# A nanobody against a phosphopantetheine-binding protein

The target is a phosphopantetheine-binding protein from Flavobacteriaceae, possibly a single domain of it.

Target sequence: SSADVIQLEYIAPTDEIEEKLVAIWEDILGLEKIGVTDNFFELGGNSLKATVLINRINRAFDTRFSIQDLYKTQDIIGVSKKLKFIVFQNQLAVETADDLDEILI

Starting nanobody, numbered sequentially along the chain: QVQLQESGGGLVQAGDSLRLSCAASGRISSILLMGWFRQAPGKEREFVAASFWQNFYADSVKGRFTISRNNAKNTVYLQMNSLKPEDTAVYYCVAIIVADDDDDDVIRFSTYWGQGTQVTVSS

Modelled complex:
């Protein structure tokens, strides 16, 4: 019903990672002008599309982002933050990754 | 090519303050993060602070060190207050920068390190 509809405020991507994720989201969902706070599953994502999304993300960023990571984040900002952390760990070989993981929530 | 130029290290007494600076120059596209690591003699390099989407600190420096960033100058600062002898180390600036996005769906990242600046805190 209209009473249950959350009015989505469009929040544009602000960095290159968010821009790439928006492009991936739009391609998989067949939508345009996806905001970085728009929930993947509320936009029409499902388990099958989530699997495709994860494969696309991991190829694009050379990461091991998981389906569990997606269910914990569900939007581009959240995915972007997790990807940035993964890149930080991979590039800097930080042994105290658990401390930084805790910071990421 | 990106170069990181550090400054501000030196010899101080316990309780003193120092401010480190690190400026990135060259062909800079999009900076993912800038931050600081340190390495004391005989120890592994350890994380100190990073300017990400917010500021992050190692537990050992929380409340004493403050990281800040001037994006217009591609410069990161580390304000170090209440310095202790155990803060003695070479402090390294680091930046992770988006390297190339000519490939359609692939993003690459390059990591750059400064030469390090010595901070020595005497008792």
């Amino acid at each position: 019903s209209s009473a249950d509809v959350i009015q989505l405020e469009y929040i544009a991507p602000t960095d290159e990672i968010e821009e790439k994720l928006v492009a991936i989201w739009e391609d998989i969902l067949g939508l345009e002008k996806i905001g970085v706070t728009d929930n993947f599953f509320e936009l029409g994502g499902n388990s099958l599309k989530a699997t495709v999304l994860i494969n696309r993300i991991n190829r694009a960023f050379d990461t091991r982002f998981s389906i569990q990571d997606l269910y914990k984040t569900q939007d581009i900002i959240g995915v972007s933050k997790k990807l940035k952390f993964i890149v930080f760990q991979n590039q800097l070989a930080v042994e105290t990754a658990d401390d930084l993981d805790e910071i990421l929530i | 090519q990106v170069q990181l130029q550090e400054s501000g290290g030196g010899l101080v007494q316990a309780g003193d303050s120092l401010r480190l600076s690190c400026a990135a120059s060259g062909r800079i596209s999009s900076i993912l993060l800038m931050g600081w690591f340190r390495q004391a003699p005989g120890k592994e390099r350890e994380f100190v602070a990073a300017s990400f989407w917010q500021n992050f600190y190692a537990d050992s420096v929380k409340g004493r060190f403050t990281i800040s960033r001037n994006n217009a100058k591609n410069t990161v600062y580390l304000q170090m207050n209440s310095l202790k002898p155990e803060d003695t180390a070479v402090y390294y600036c680091v930046a992770i920068i988006v390297a190339d996005d000519d490939d359609d769906d692939v993003i690459r990242f390059s990591t750059y390190w400064g030469q390090g600046t010595q901070v020595t805190v005497s008792s």

All structures and changes in binding described here come from a computational model, and none has been measured.

## The helical face and its edges

For the Ile96Gln mutant, predicted affinity falls sharply relative to the starting design, which is the incumbent, or best design so far. Ile96, in the binder's CDR3, lies against the target's Phe88, Gln91 and Leu92. With glutamine, the model cannot place the binder reliably. A polar amide probably suits this largely hydrophobic patch poorly, although there is no dependable structure to confirm it.

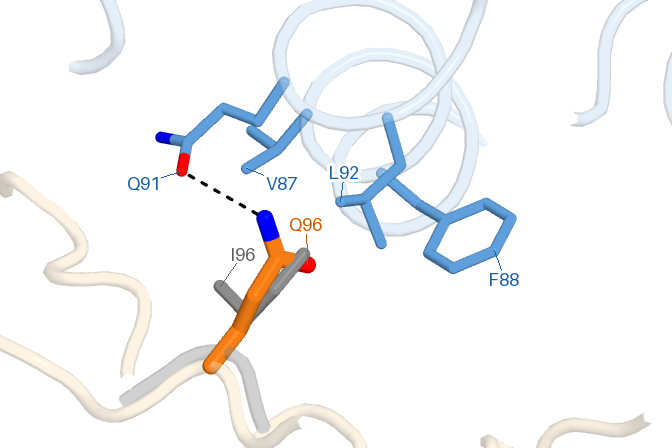
Ile96Gln beside the target's Val87, Phe88, Gln91 and Leu92, with the old side chain gray, the new one orange and target residues blue. Here and below, any dashes link polar atoms that lie close in one sampled model; the text follows the consensus of the predictions, so the two can differ.

The Leu33Asp mutant's computed affinity appears far lower than the incumbent's. Leu33, in CDR1, rests on the target's Phe88, whereas aspartate finds no lasting partner. The binder's Trp53 also loses the target's Lys84, while its Phe56 gains the target's Leu104. The likely cost is a carboxylate held near an aromatic surface, with nothing to offset its charge.

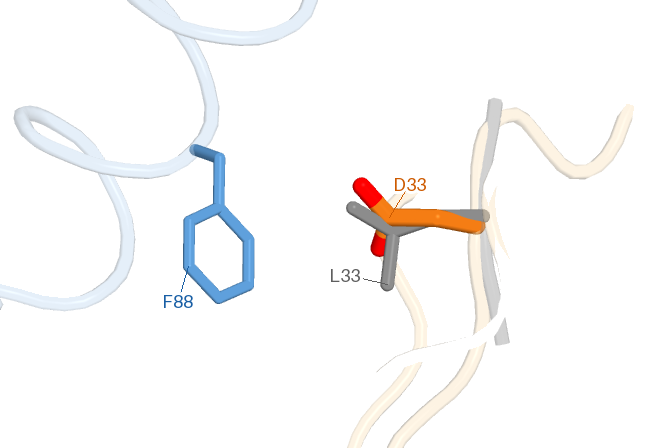
Leu33Asp beside the target's Phe88.

The binder with Asp105Asn is predicted to be a comparable hit to the incumbent. This CDR3 aspartate only grazes the target's Arg56 and Ala60, and asparagine similarly brushes Lys20 and Ala60. Such a peripheral charge seems to contribute little, even with basic residues nearby.

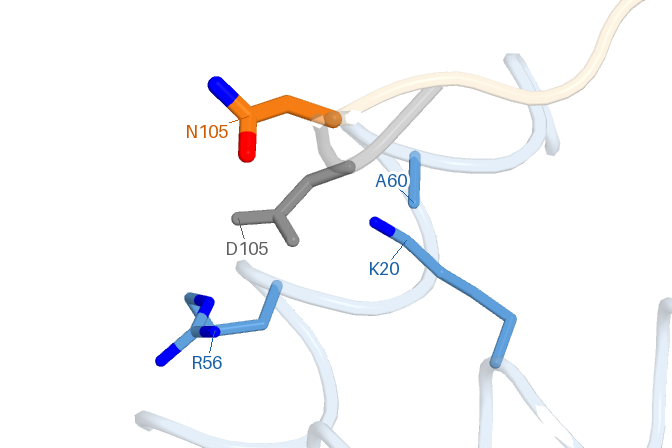
Asp105Asn with the target's Lys20, Arg56 and Ala60.

Leu32Asn brings no gain and no loss in modelled binding. Both side chains at this CDR1 position lie against the target's Lys84, although the binder's Trp53 loses that lysine in the mutant. Lysine offers a hydrocarbon stem and a charged tip, which may explain why it accepts either a nonpolar or a polar neighbor.

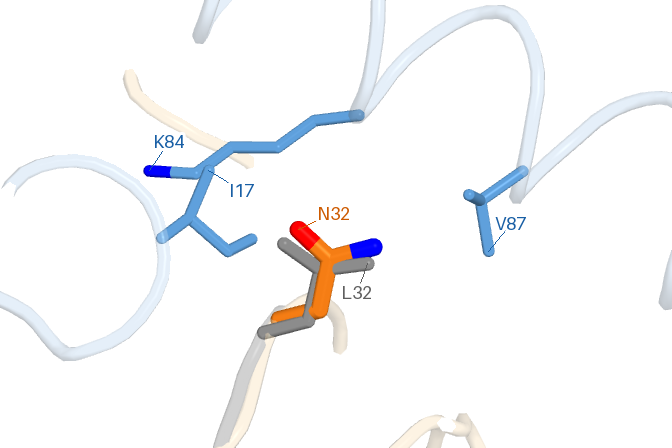
Leu32Asn with the target's Ile17, Lys84 and Val87.

The predicted affinity conferred by Phe109Pro trails the incumbent's by a wide margin. Phe109, in CDR3, sets its ring against the target's Ile17 and Val87, and its backbone forms a hydrogen bond with Gln91. The mutant yields no trustworthy bound arrangement. Proline removes the aromatic ring, lacks a backbone NH and restricts the loop's shape, and any of these could be responsible.

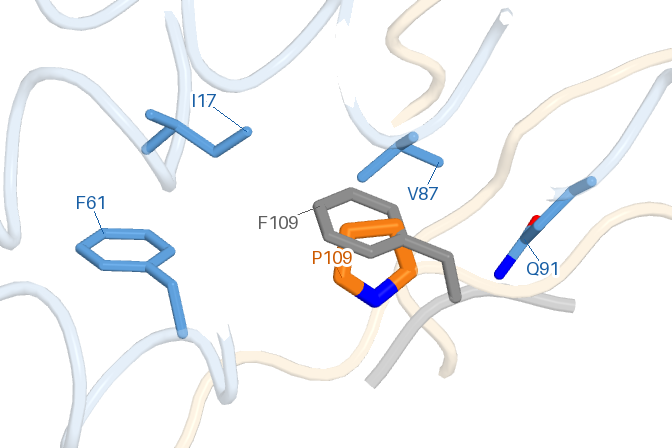
Phe109Pro with the target's Ile17, Phe61, Val87 and Gln91.

## Around the rim of the interface

For the Asp104Asn mutant, predicted affinity stays level with the incumbent's. This CDR3 residue hydrogen-bonds to the target's Lys20 through its backbone, so the bond survives the substitution. The binder's Phe47 also picks up the target's Ile103, to no evident benefit. The negative charge at position 104 appears dispensable.

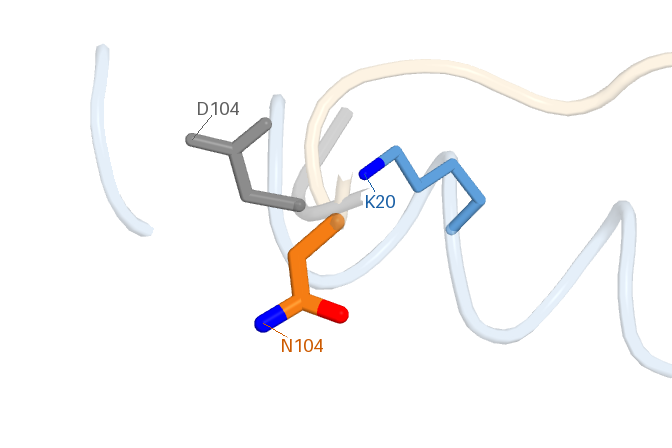
Asp104Asn near the target's Lys20.

The Ser30Asn mutant's computed affinity seems the same as the incumbent's. Ser30, in CDR1, scarcely reaches the target's Glu16, while the longer asparagine leans against it and forms a hydrogen bond. An exposed hydrogen bond often just replaces one made with water, which may be why this one adds nothing.

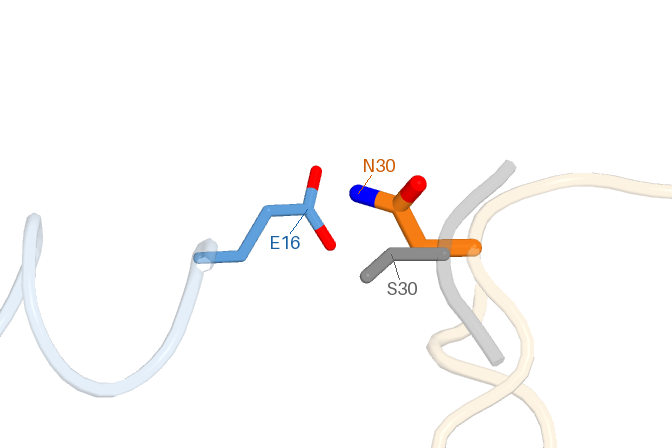
Ser30Asn near the target's Glu16.

The binder with Thr111Asp is a comparable hit to the incumbent in the model. Thr111, in CDR3, hydrogen-bonds to the target's Gln91 and touches Leu92, and aspartate keeps only the Leu92 contact. The binder's Phe37 and Ile96 also slip off the target's Phe88. The threonine's hydrogen bond therefore seems not to be essential.

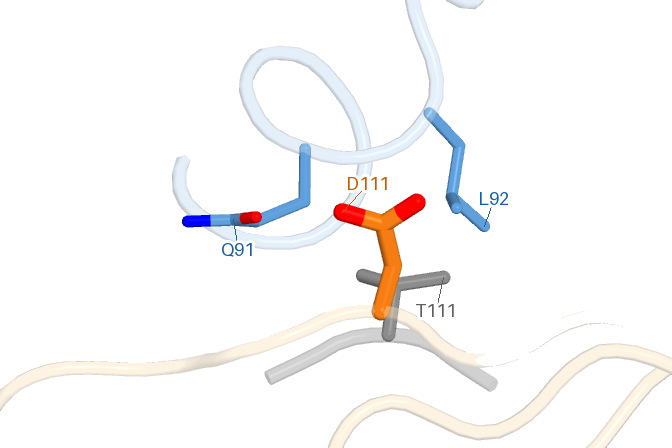
Thr111Asp with the target's Gln91 and Leu92.

Leu33Ala + Val98Thr gives neither gain nor loss in predicted binding. Alanine at 33 gives up the target's Phe88, though the binder's Ala50 now meets that ring. In CDR3, threonine keeps valine's contact with the target's Glu16 and adds a hydrogen bond to it. A close approach of like charges, the binder's Glu44 and the target's Glu95, also disappears.

The two substitutions could be offsetting each other. Still, the result suggests that Leu33Asp suffers more from adding a charge than from losing leucine.

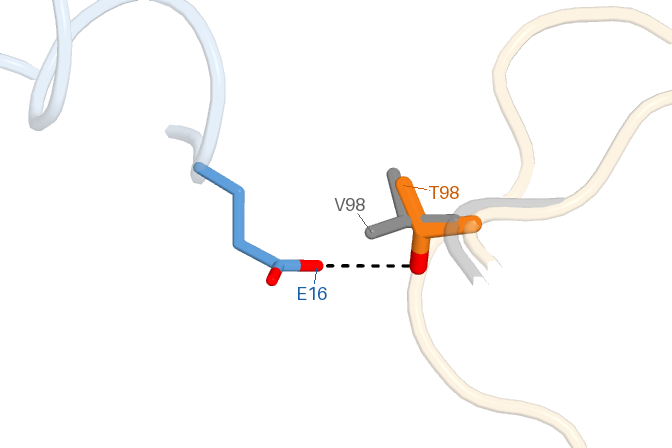
Val98Thr beside the target's Glu16.

The modelled affinity conferred by Trp53Glu roughly equals the incumbent's. Trp53, in CDR2, lies along the target's Lys81 and Lys84. Glutamate keeps both contacts and forms a salt bridge with Lys84, but it also comes near the target's negatively charged Asp15. Elsewhere, the target's Phe88 trades the binder's Phe37 and Ile96 for Ala50, and the binder's Glu44 is no longer close to the target's Glu95. These gains and losses plausibly cancel.

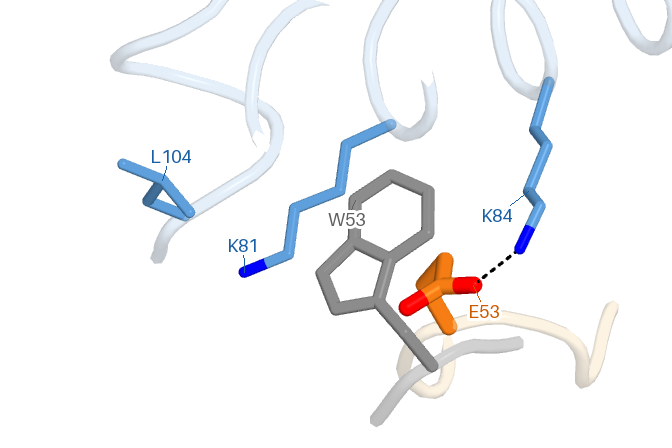
Trp53Glu with the target's Lys81, Lys84 and Leu104.

## Where CDR2 and CDR3 meet the target

For the Trp53Phe + Ile107His mutant, predicted affinity falls relative to the incumbent. Phenylalanine keeps tryptophan's contacts with the target's Lys81 and Lys84. Ile107, in CDR3, nestles against the target's Glu16, Lys20 and Phe61, with a backbone-to-backbone hydrogen bond to Ala60. Histidine retains all of this except Glu16, and the binder's Ile96 loses the target's Phe88.

A flat, polar ring may fit this site less well than a branched hydrocarbon, but the paired substitutions do not establish which is responsible.

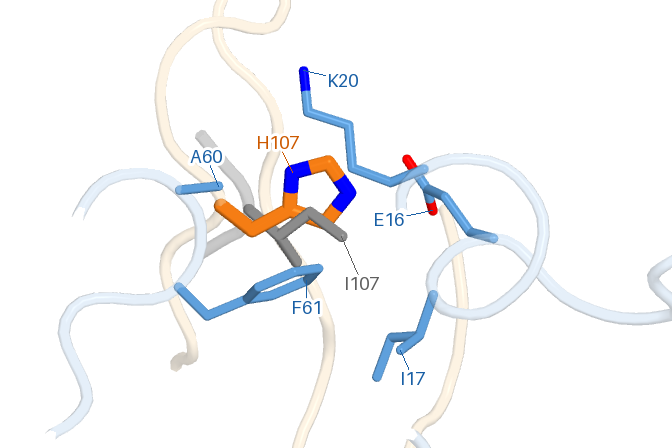
Ile107His with the target's Glu16, Ile17, Lys20, Ala60 and Phe61.

The Asp104Pro mutant's computed affinity appears higher than the incumbent's, and it becomes the new incumbent. The backbone hydrogen bond to the target's Lys20 remains. Nearby, the binder's Asp103 gains a salt bridge with the target's Arg59, and its Val106 settles against Ala60. Farther off, the binder's Phe37 leaves the target's Phe88, and its Glu44 is clear of the target's Glu95.

Asparagine at 104 also removes the charge, yet changes nothing. Proline therefore probably acts through shape, holding the loop so that its neighbors reach the target.

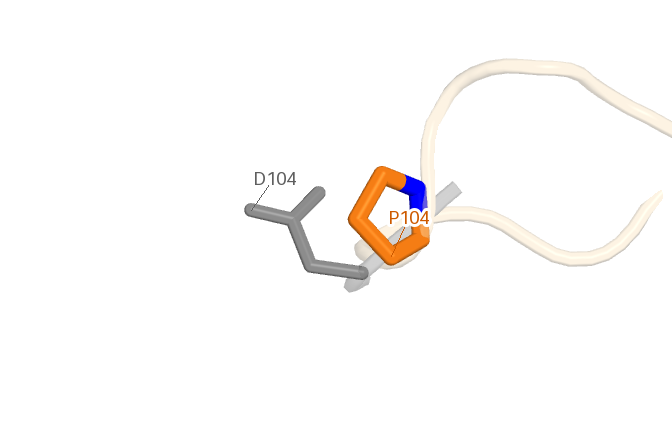
Asp104Pro, with no target residue close enough to be drawn.

The binder with Phe109Tyr is predicted to be a weaker hit than the incumbent, which now carries Pro104. Tyrosine touches the target's Val87 and Gln91, but loses phenylalanine's contact with Ile17 and the backbone hydrogen bond to Gln91. The target's Ala60 also loses its contact with the binder's Val106 and its backbone hydrogen bond with the binder's Arg108.

The added hydroxyl seems to fit this hydrophobic site poorly and to unsettle the loop. Together with the proline result, this points to a specific preference for phenylalanine.

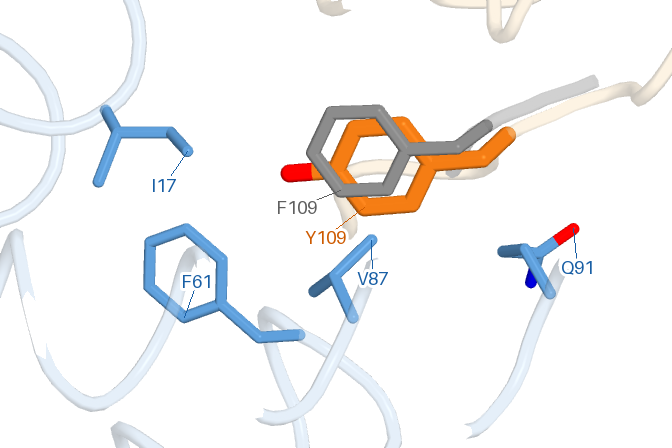
Phe109Tyr with the target's Ile17, Phe61, Val87 and Gln91.

Trp53Phe alone brings no gain and no loss in modelled binding. The smaller ring still lies along the target's Lys81 and Lys84 and also reaches the target's Ile103, while the binder's Asp103 loses its salt bridge with Arg59. This tolerance makes Ile107His the likelier cause of the earlier double mutant's decline, although that mutant lacks Pro104.

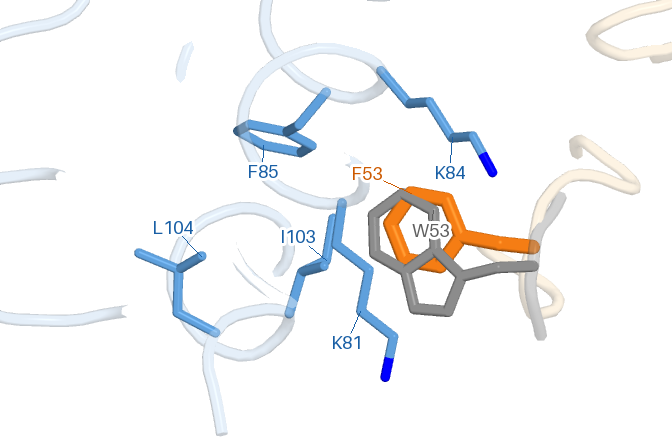
Trp53Phe with the target's Lys81, Lys84, Phe85, Ile103 and Leu104.

The predicted affinity conferred by Phe52Leu exceeds the incumbent's, so Leu52 is carried forward with Pro104. In CDR2, leucine touches the target's Lys84 and Phe88, just as phenylalanine does. The differences lie around it: the binder's Ala50 meets the target's Phe88, and its Trp53 hydrogen-bonds to the backbone of Lys81. The smaller side chain may let CDR2 sit closer to the helix.

Binding is computed to improve even though the binder's Asp103 loses its salt bridge with the target's Arg59, so that bridge appears expendable.

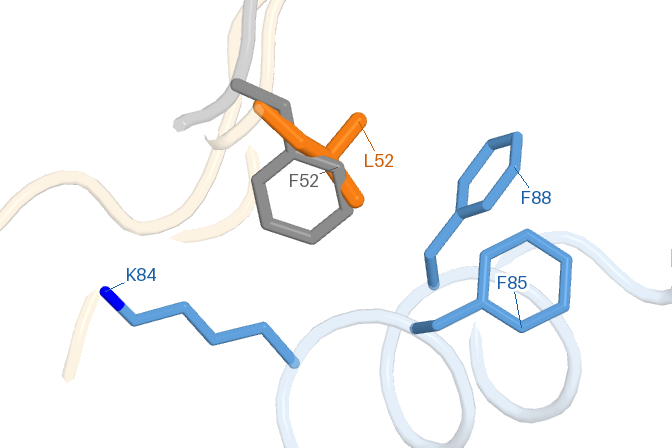
Phe52Leu with the target's Lys84, Phe85 and Phe88.

For the Trp53Phe + Val106Leu mutant, predicted affinity rises, and both substitutions join the incumbent. Phe53 gives up tryptophan's hydrogen bond to the backbone of the target's Lys81, but keeps contact with Lys81 and Lys84 and adds Phe85 and Ile103. In CDR3, Val106 touches the target's Ala60, whereas the longer leucine lies against Arg59. The binder's Phe56 gains the target's Phe88, and its Ser30 loses a hydrogen bond to Glu16.

Broader nonpolar contact may outweigh the lost hydrogen bonds. Trp53Phe alone is neutral before Leu52 arrives, and Val106Leu is not tested alone, so the gain belongs to the pair in this setting.

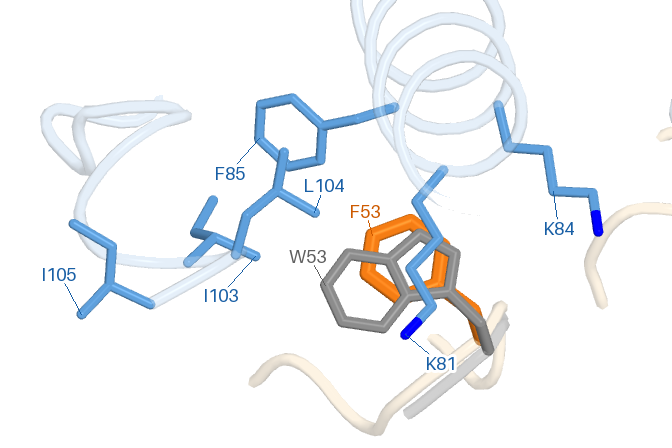
Trp53Phe with the target's Lys81, Lys84, Phe85, Ile103, Leu104 and Ile105.

The Ile97Val mutant's computed affinity seems the same as the incumbent's. Neither side chain at this CDR3 position engages the target consistently, so trimming a methyl group would be expected to matter little. The binder's Phe53 loses the target's Ile103 without apparent cost.

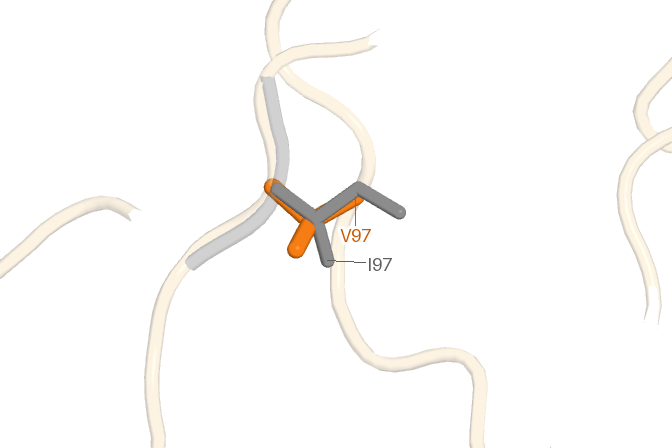
Ile97Val, with no target residue near enough to show.

The binder with Ser110Gly is a comparable hit to the incumbent in the model. Neither serine nor glycine makes a persistent contact with the target from this CDR3 position. The extra backbone freedom seems to be tolerated, even directly beside the binder's Phe109.

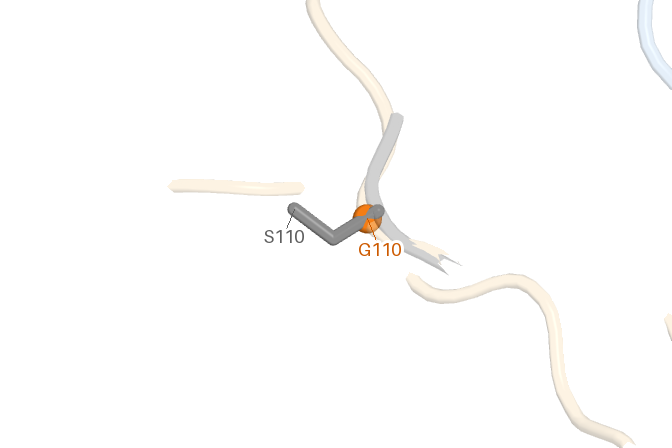
Ser110Gly, with no target residue within drawing range.

## The interface as a whole

The best design is Phe52Leu + Trp53Phe + Asp104Pro + Val106Leu. It is predicted to bind far better than the starting nanobody, and its interface is modelled with confidence.

Final sequence: QVQLQESGGGLVQAGDSLRLSCAASGRISSILLMGWFRQAPGKEREFVAASLFQNFYADSVKGRFTISRNNAKNTVYLQMNSLKPEDTAVYYCVAIIVADDDDPDLIRFSTYWGQGTQVTVSS

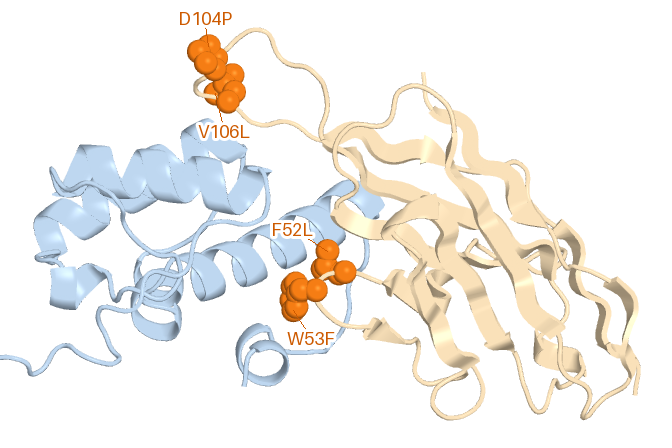
The whole final complex, with the target pale blue, the binder pale orange and the side chains that differ from the start as orange spheres.

The predictions favor nonpolar coverage of the target helix bearing Lys84, Phe85, Val87, Phe88, Gln91 and Leu92. The binder supplies this with Ile96 against Gln91 and Leu92, and with Leu33, Phe47, Ala50, Leu52 and Phe56 around Phe88. Leucine is preferred to phenylalanine at binder position 52. Position 53 accepts varied side chains, and its phenylalanine extends the contact to the target's Phe85 and Ile103.

At the adjoining patch, formed by the target's Ile17, Ala60, Phe61 and Val87, the predictions favor phenylalanine at binder position 109 and probably a branched hydrocarbon at 107. Backbone hydrogen bonds tie this loop to the target's Lys20, Ala60 and Gln91. Proline suits binder position 104, and leucine at 106 is favored in combination with Phe53.

The substitutions to avoid in the binder are glutamine at 96, aspartate at 33, proline or tyrosine at 109, and probably histidine at 107. Adding hydrogen bonds to the target's Glu16 or a salt bridge to its Lys84 brings no predicted gain. In these models, the target appears to reward nonpolar fit and loop shape more than extra polar contacts at the rim.